An arginine in the middle of a β-strand stands out in the surface patch examined here: a long, positively charged side chain among glycines, aromatic rings and a few acidic residues. It belongs to a coil containing protein from an unclassified member of the Caudoviricetes, the tailed phages, and the sequence shown may be only one domain of it. The binder is a nanobody of 120 residues. All structures and outcomes below are computed, not measured in any assay.

Target sequence: MSKDYKITTNIPHFNLTRFSGGISKGVCLNITKYVSYYESHGLRLTYKEVLQLKESMINFLRNNKGSEEACYQLEKGFTLETKHVKTLITDLHIYLNDPIHK

Starting nanobody sequence: EVQLAESGGGLVEPGGSLRLSCAASGRTSGLDPMGWGRQAPGKQRELVATIDSDGDTDYVDSVKGRFTISRDNAKNTVYLQMNSLKPEDTAVYYCNAILDLGPTSFIRSWGQGTQVTVSS

Predicted structure:
């Protein structure tokens, strides 16, 4: 728990948490969405997977020419509106450049 | 879906001990890690202890050396041995588990909680 570090995000009901992924995975990112007090859904991503997610979201914005009506499918049942995709790209950029990954 | 059932809470004097148990049922294949959190009055729920399927543990600093988490993978049960209890340990203790759904996807579930009260 002392190794878990919450990253500030402005996306409603979302938490970004940095944690150790063990010897084989290194520092990992949890992206979670609260469903209720008793349940949340999340993605656990390695550094490489965060890079891939960021690039996928940038391509989504490019292919949709900034349409606010499009939604990005982060995972089955786990979608983001375009404005939150832009916010998440910024949050991931900050995470990816954190010195902890050295 | 997974259901988590806590037991073992109660009233104890400072310096006492309690052992919490949490049994998982339902979709229990792939629960990793399991753990305990607690919510004290007026505070947010915090993780207290975790244990993964390899038996690796992690604790919040305030309970290190006093609390021990363990698990029985065959029974899908996790335990929290709490020694040297202090009034500040008073909280509702919640079991939690992560169910992996794919390469990166997971669901975190929490139980209904069991009250632990440390008071003279």
């Amino acid at each position: 728990m002392s190794k878990d570090y919450k990253i500030t995000t402005n996306i409603p009901h979302f938490n970004l948490t940095r944690f150790s992924g063990g010897i084989s995975k290194g520092v990992c990112l949890n992206i979670t969405k609260y469903v209720s007090y008793y349940e949340s859904h999340g993605l656990r991503l390695t550094y490489k997977e965060v890079l891939q997610l960021k690039e996928s979201m940038i391509n989504f914005l490019r292919n949709n020419k900034g349409s606010e009506e499009a939604c990005y499918q982060l995972e089955k049942g786990f979608t983001l509106e375009t404005k939150h995709v832009k916010t998440l790209i910024t949050d991931l950029h900050i995470y990816l450049n954190d010195p902890i990954h050295k | 879906e997974v259901q988590l059932a806590e037991s073992g809470g109660g009233l104890v004097e400072p310096g006492g001990s309690l052992r919490l148990s949490c049994a998982a049922s339902g979709r229990t294949s792939g629960l990793d890690p399991m753990g305990w959190g607690r919510q004290a009055p007026g505070k947010q729920r915090e993780l207290v202890a975790t244990i993964d399927s390899d038996g690796d543990t992690d604790y919040v600093d305030s309970v290190k050396g006093r609390f021990t988490i363990s698990r029985d993978n065959a029974k899908n049960t996790v335990y929290l041995q709490m020694n040297s209890l202090k009034p500040e340990d008073t909280a509702v203790y919640y079991c939690n588990a992560i169910l992996d759904l794919g390469p990166t996807s997971f669901i975190r579930s929490w139980g209904q909680g069991t009250q632990v009260t440390v008071s003279s």

Both chains are numbered sequentially, so the nanobody numbers do not follow an antibody scheme. The arginine is the target's Arg44. In the starting model, the nanobody's third loop (CDR3) runs along the target strand that holds it: binder residues Thr104, Phe106 and Arg108 pair backbone to backbone with target residues Arg44, Gly42 and Ser40. Framework residues Gln39, Arg45 and Tyr94 gather around the target's Tyr37, while Thr50 and Asp58, in the second loop (CDR2), reach its Met1. This design is the first baseline. Each step mutates the current baseline, and a mutation is carried forward only if the result is predicted to bind better.

Step 1: F106L

F106L: predicted to be a much worse binder. The baseline stays as it is. In CDR3, Phe106 lies against the target's Asn30, Thr32, Gly42, Leu43 and Arg44, and its backbone bonds with that of Gly42. With leucine, the model no longer settles on a trustworthy placement. Leucine is also greasy, but it is smaller and has no aromatic ring, which probably leaves this broad contact underfilled.

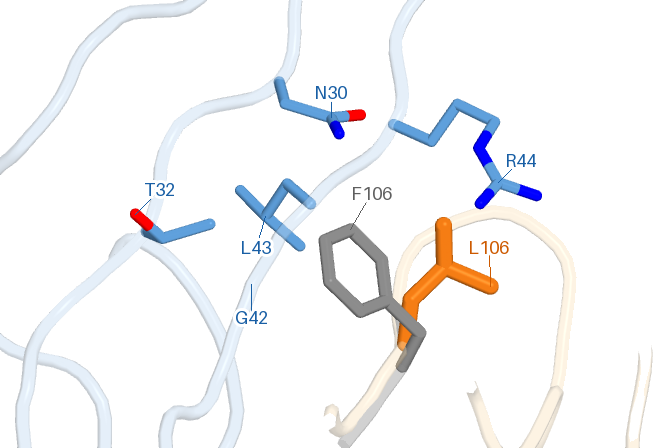
F106L, with the old side chain in gray, the new one in orange and target residues Asn30, Thr32, Gly42, Leu43 and Arg44 in blue, laid onto the earlier design's pose. Here and below, any dashes link polar atoms that lie close in one sampled model; a bond that most other predictions lack is treated as absent in the text.

Step 2: S109D

For binding to the target, S109D is predicted to be severely harmful. The baseline is kept. Ser109, near the end of CDR3, only grazes the target's Tyr38, and the aspartate variant has no reliable docked position. The target's Glu39 is close by, so a likely reason is repulsion between two negative charges.

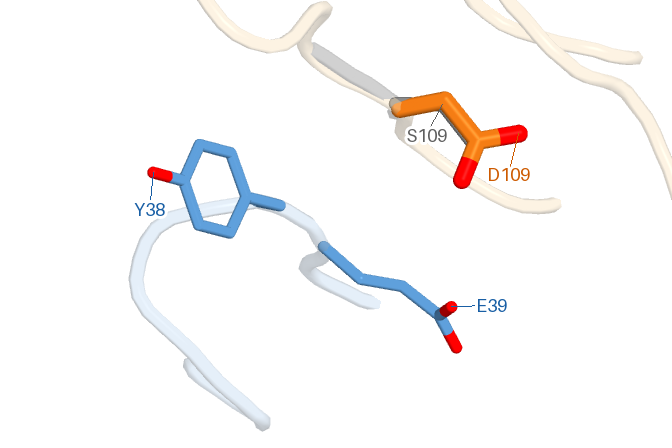
S109D near target residues Tyr38 and Glu39, laid onto the earlier design's pose.

Step 3: D100K

D100K is likely a major setback, according to the prediction. The baseline does not change. Asp100, in CDR3, makes only slight contact with the target's Arg44. Lysine swaps a negative charge for a positive one beside that arginine, and the predicted complex loses its definition. Like charges repelling each other would fit this result.

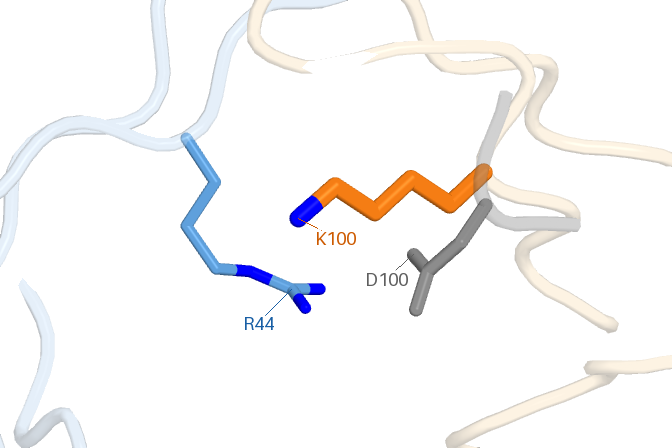
D100K beside the target's Arg44, laid onto the earlier design's pose.

Step 4: F106S

Variant F106S is annotated, by prediction, as strongly affinity-lowering. The baseline stands. This is the same phenylalanine as in step 1, set against Asn30, Thr32, Gly42, Leu43 and Arg44 of the target. Serine is small and polar, and again no dependable placement emerges. It lacks both the bulk and the ring of phenylalanine, so the contact is probably left largely empty.

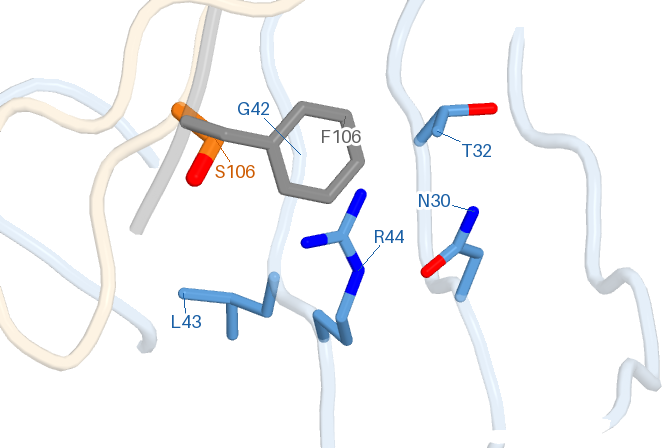
F106S with target residues Asn30, Thr32, Gly42, Leu43 and Arg44, laid onto the earlier design's pose.

Step 5: I107E

I107E: a far worse binder in the prediction. The baseline remains. Ile107, the next residue along CDR3, rests against the target's Glu39 and His41. Once it becomes glutamate, the model cannot place the binder with confidence. Putting an acid next to Glu39 likely costs binding through charge repulsion, and it also gives up a hydrophobic side chain.

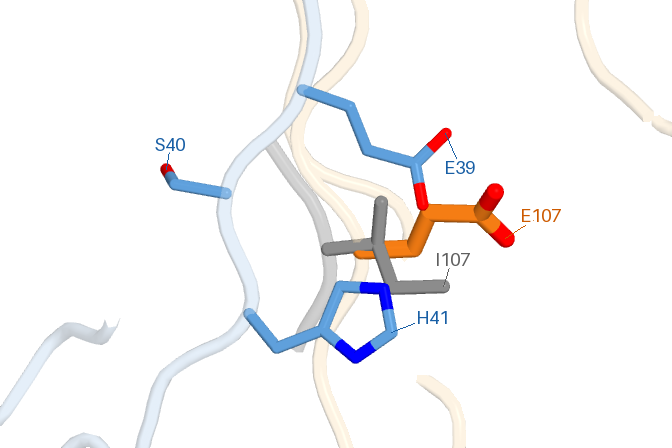
I107E with target residues Glu39, Ser40 and His41, laid onto the earlier design's pose.

Step 6: Y59Q

For binding to the target, Y59Q is predicted to be inconsequential. It is not carried forward. Tyr59, in CDR2, just brushes the target's Met1, and glutamine there has no lasting contact at all. Elsewhere, the binder's Ser105 loses its hydrogen bond to the target's Glu75. The predicted binding holds even so, which suggests that neither contact contributes much in this baseline.

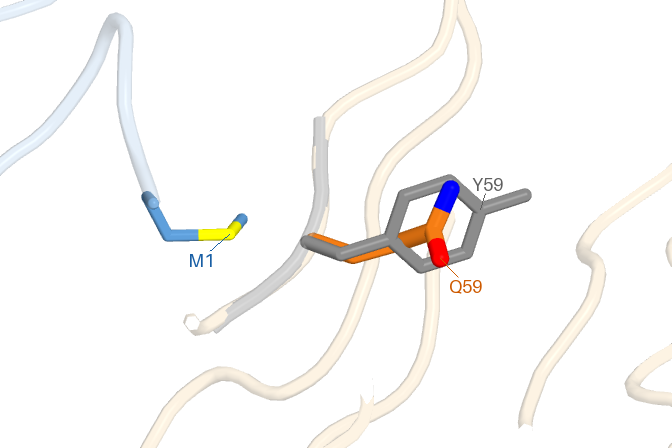
Y59Q near the target's Met1, with the old binder laid onto the new pose.

Step 7: R108Y

R108Y is likely a severe setback, as modelled. The baseline is unchanged. Arg108, in CDR3, has one listed contact, a backbone-to-backbone hydrogen bond with the target's Ser40. The tyrosine variant has no placement that can be trusted. Since that bond does not use the side chain, the contacts alone do not explain so large a loss.

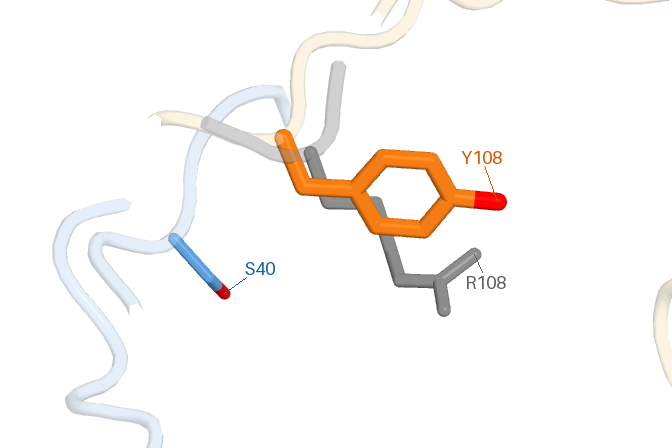
R108Y beside the target's Ser40.

Step 8: D32G with S109L

Variant D32G plus S109L is annotated, by prediction, as affinity-enhancing. It becomes the new baseline. Residue 32, in the first loop (CDR1), has no steady contact with the target either as aspartate or as glycine. At position 109, the serine that grazed Tyr38 gives way to a leucine that lies against the target's Glu39. The larger, uncharged side chain plausibly helps by adding contact, but the two mutations arrive together, so the gain cannot be assigned to either one.

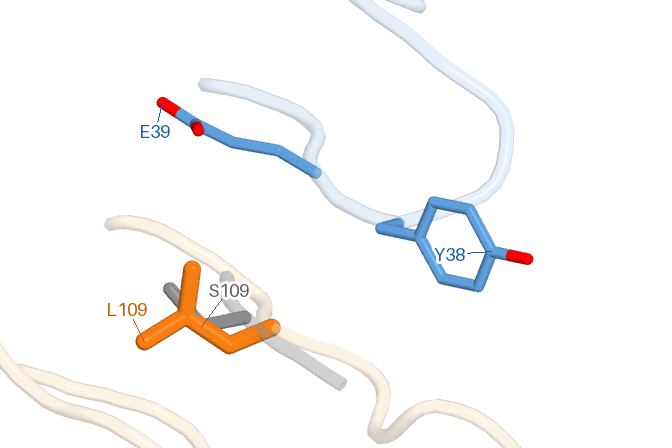
S109L, one of the two mutations in this step, with target residues Tyr38 and Glu39.

Step 9: G32F

G32F: no change in predicted binding. The baseline stays. Phenylalanine at position 32 of CDR1 touches the target no more than glycine does. Other contacts do shift: the binder's Asp100 loses a salt bridge with the target's Arg44, and Phe106 no longer rests against Asn30. The contacts do not show why these losses leave the prediction level.

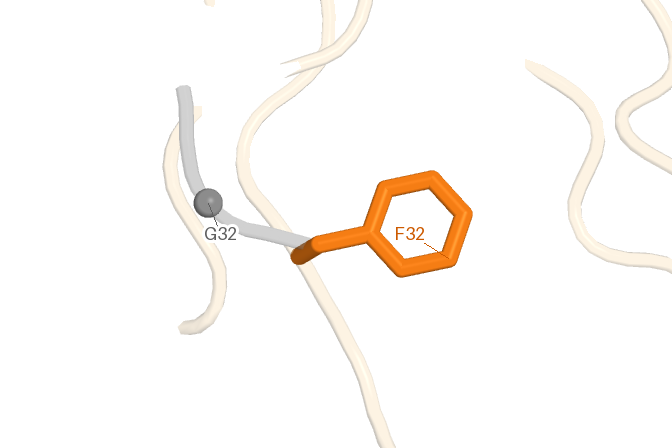
G32F in CDR1, where no target residue is close enough to be drawn.

Step 10: I107M

For binding to the target, I107M is predicted to be harmful, though less drastically than glutamate at the same position. The baseline is retained. Methionine still lies against the target's Glu39 and His41, just as isoleucine does. Both side chains are hydrophobic, and the listed contacts do not explain the drop.

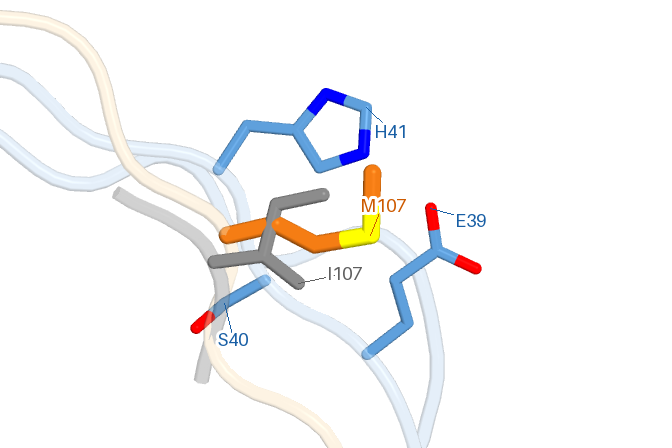
I107M with target residues Glu39, Ser40 and His41.

Step 11: F106Q

F106Q is likely a large setback, by prediction. The baseline holds. Phe106 still covers the target's Asn30, Thr32, Gly42, Leu43 and Arg44, and glutamine in its place leaves the complex without a reliable pose. Glutamine has some length but is polar and not aromatic. Along with leucine and serine, this suggests that the site needs the aromatic ring itself.

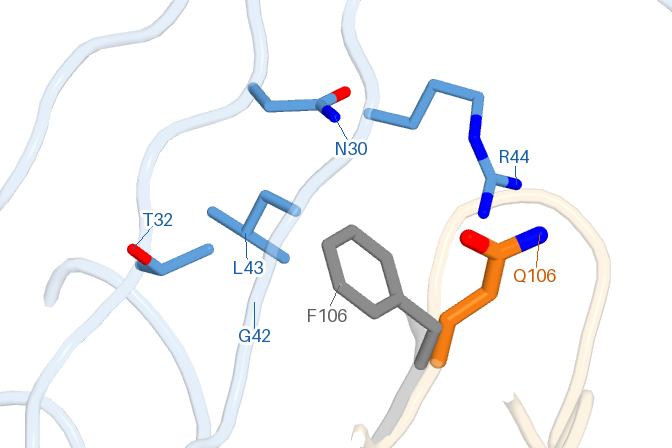
F106Q with target residues Asn30, Thr32, Gly42, Leu43 and Arg44, laid onto the earlier design's pose.

Step 12: R108G

Variant R108G is annotated, by prediction, as affinity-preserving. It is not carried forward. Glycine keeps the backbone-to-backbone bond with the target's Ser40, as expected of a contact that needs no side chain. Around it, the binder's Trp110 gains a hydrogen bond to the target's Tyr34. In exchange, Gln39 loses its packing against Tyr37, Tyr94 its hydrogen bond to Tyr37, and Ile107 its contact with His41.

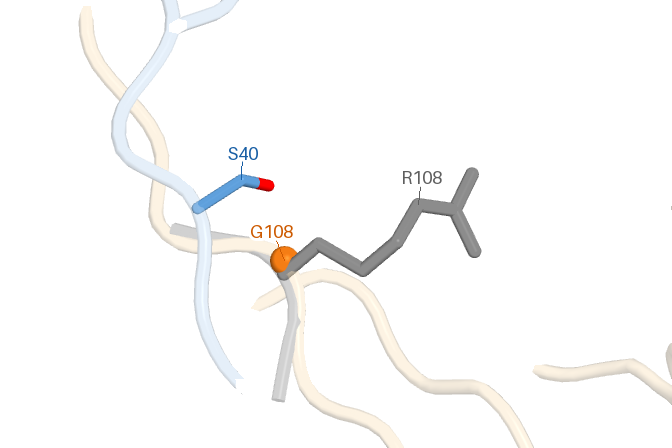
R108G beside the target's Ser40.

Step 13: S105H

S105H: no change in predicted binding. The baseline stays in place. Ser105, in CDR3, hydrogen-bonds to the target's Glu75. Histidine gives up that bond and instead lies against Leu43 and Glu75. The larger side chain's added contact may roughly offset the lost hydrogen bond.

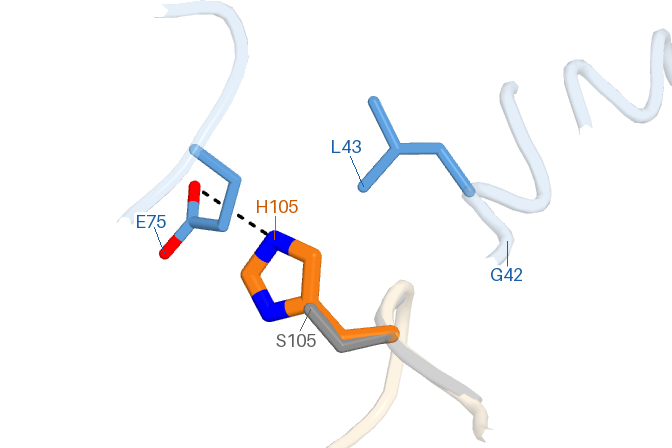
S105H with target residues Gly42, Leu43 and Glu75.

Step 14: I98D

For binding to the target, I98D is predicted to be beneficial. It joins the baseline. Ile98, at the start of CDR3, makes only light contact with the target's Arg44, whereas aspartate forms a salt bridge with it. Opposite charges pairing up is the likely reason for the gain. The whole pose also shifts: the binder's Thr50 now meets the target's Phe19, Phe106 loses its contact with Asn30, and Arg108 comes close to Arg44, a pairing of like charges.

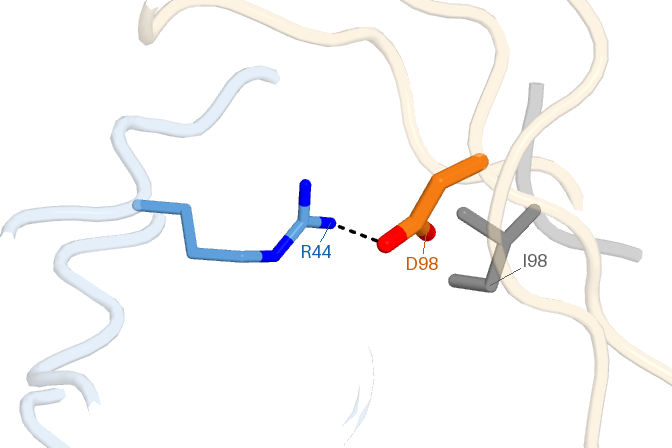
I98D with the target's Arg44.

Step 15: D52T

D52T is likely an improvement, by prediction. It too is carried forward. Asp52, in CDR2, skims the target's Gly21, Gly22, Ile23 and Ser24. Threonine settles against Ser20 and Gly22. Nearby, the binder's Asp56 gains a hydrogen bond to Ser20 and contact with Gly22, and Asp58 now lies against Met1. A small, uncharged side chain probably suits this neutral stretch better than an acid does.

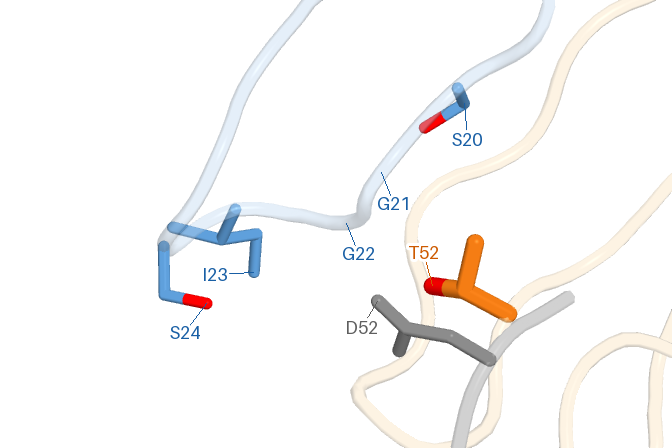
D52T with target residues Ser20, Gly21, Gly22, Ile23 and Ser24.

Step 16: D56E with Y59Q

Variant D56E plus Y59Q is annotated, by prediction, as affinity-preserving. The baseline stays. In CDR2, Glu56 keeps both the hydrogen bond to the target's Ser20 and the contact with Gly22, as its unchanged charge would suggest. Gln59 grazes Met1, much as the tyrosine did. Elsewhere, the backbone of the binder's Pro103 gains a hydrogen bond to Lys25, while Thr52 loses contact with Ser20, Asp54 with Gly22 and Arg108 with Phe19.

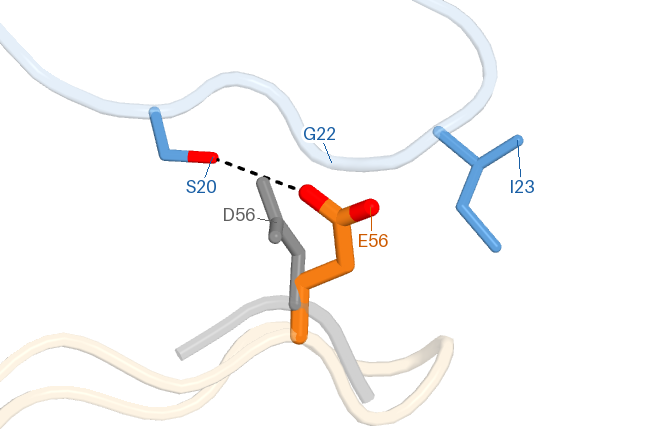
D56E, one of the two mutations in this step, with target residues Ser20, Gly22 and Ile23.

Step 17: G32F

G32F: a worse binder, by prediction. The baseline is left as it is. The same mutation was neutral in step 9, but the baseline now also carries I98D and D52T. Phe32 still does not touch the target, so any effect is presumably indirect. The binder's Pro33 loses contact with Arg44, Arg45 with Tyr37 and Thr52 with Gly22. New contacts appear too, from Leu47 to Thr17, Thr52 to Phe19 and Asp58 to the backbone of Ser20, but they do not rescue the prediction.

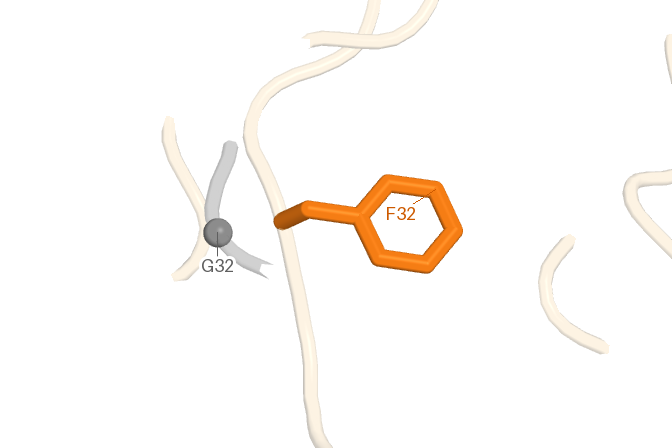
G32F in CDR1 of the later baseline, where no target residue is close enough to be drawn.

The overall best design is therefore the baseline from step 15, which carries D32G, S109L, I98D and D52T. It is predicted to bind far better than the starting nanobody.

Best design sequence: EVQLAESGGGLVEPGGSLRLSCAASGRTSGLGPMGWGRQAPGKQRELVATITSDGDTDYVDSVKGRFTISRDNAKNTVYLQMNSLKPEDTAVYYCNADLDLGPTSFIRLWGQGTQVTVSS

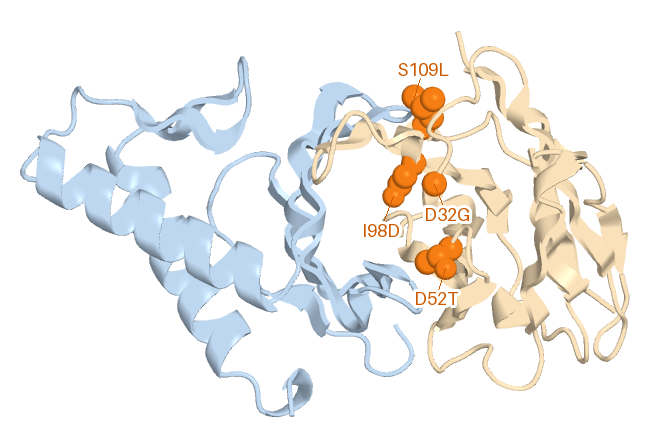
The whole final complex, with the target in pale blue, the binder in pale orange and the side chains that differ from the start as orange spheres.

What this target wants from a binder

The predictions favor a CDR3 that runs along the target strand from Ser40 to Arg44, with an aromatic side chain at position 106. Leucine, serine and glutamine all fail there. Next to it, position 107 favors isoleucine: methionine is weaker, and glutamate, facing Glu39, is far worse.

Arg44 calls for negative charge. In the final model both Asp98 and Asp100 form salt bridges with it, and lysine at position 100 is strongly disfavored. Near Glu39 the rule reverses: acids at 107 and 109 are best avoided. Leucine at 109 looks promising, though it was only tested together with D32G.

Against the target's Ser20 and Gly22, a small neutral threonine at position 52 is favored, supported by an acid at position 56, where aspartate and glutamate seem interchangeable. That last point rests on a paired test.

Some positions are more forgiving. Position 59 accepts glutamine, and 105 accepts histidine. Position 108 accepts glycine but not tyrosine. Position 32 never touches the target, yet phenylalanine there ranges from neutral to harmful depending on the baseline, so glycine is the safer choice.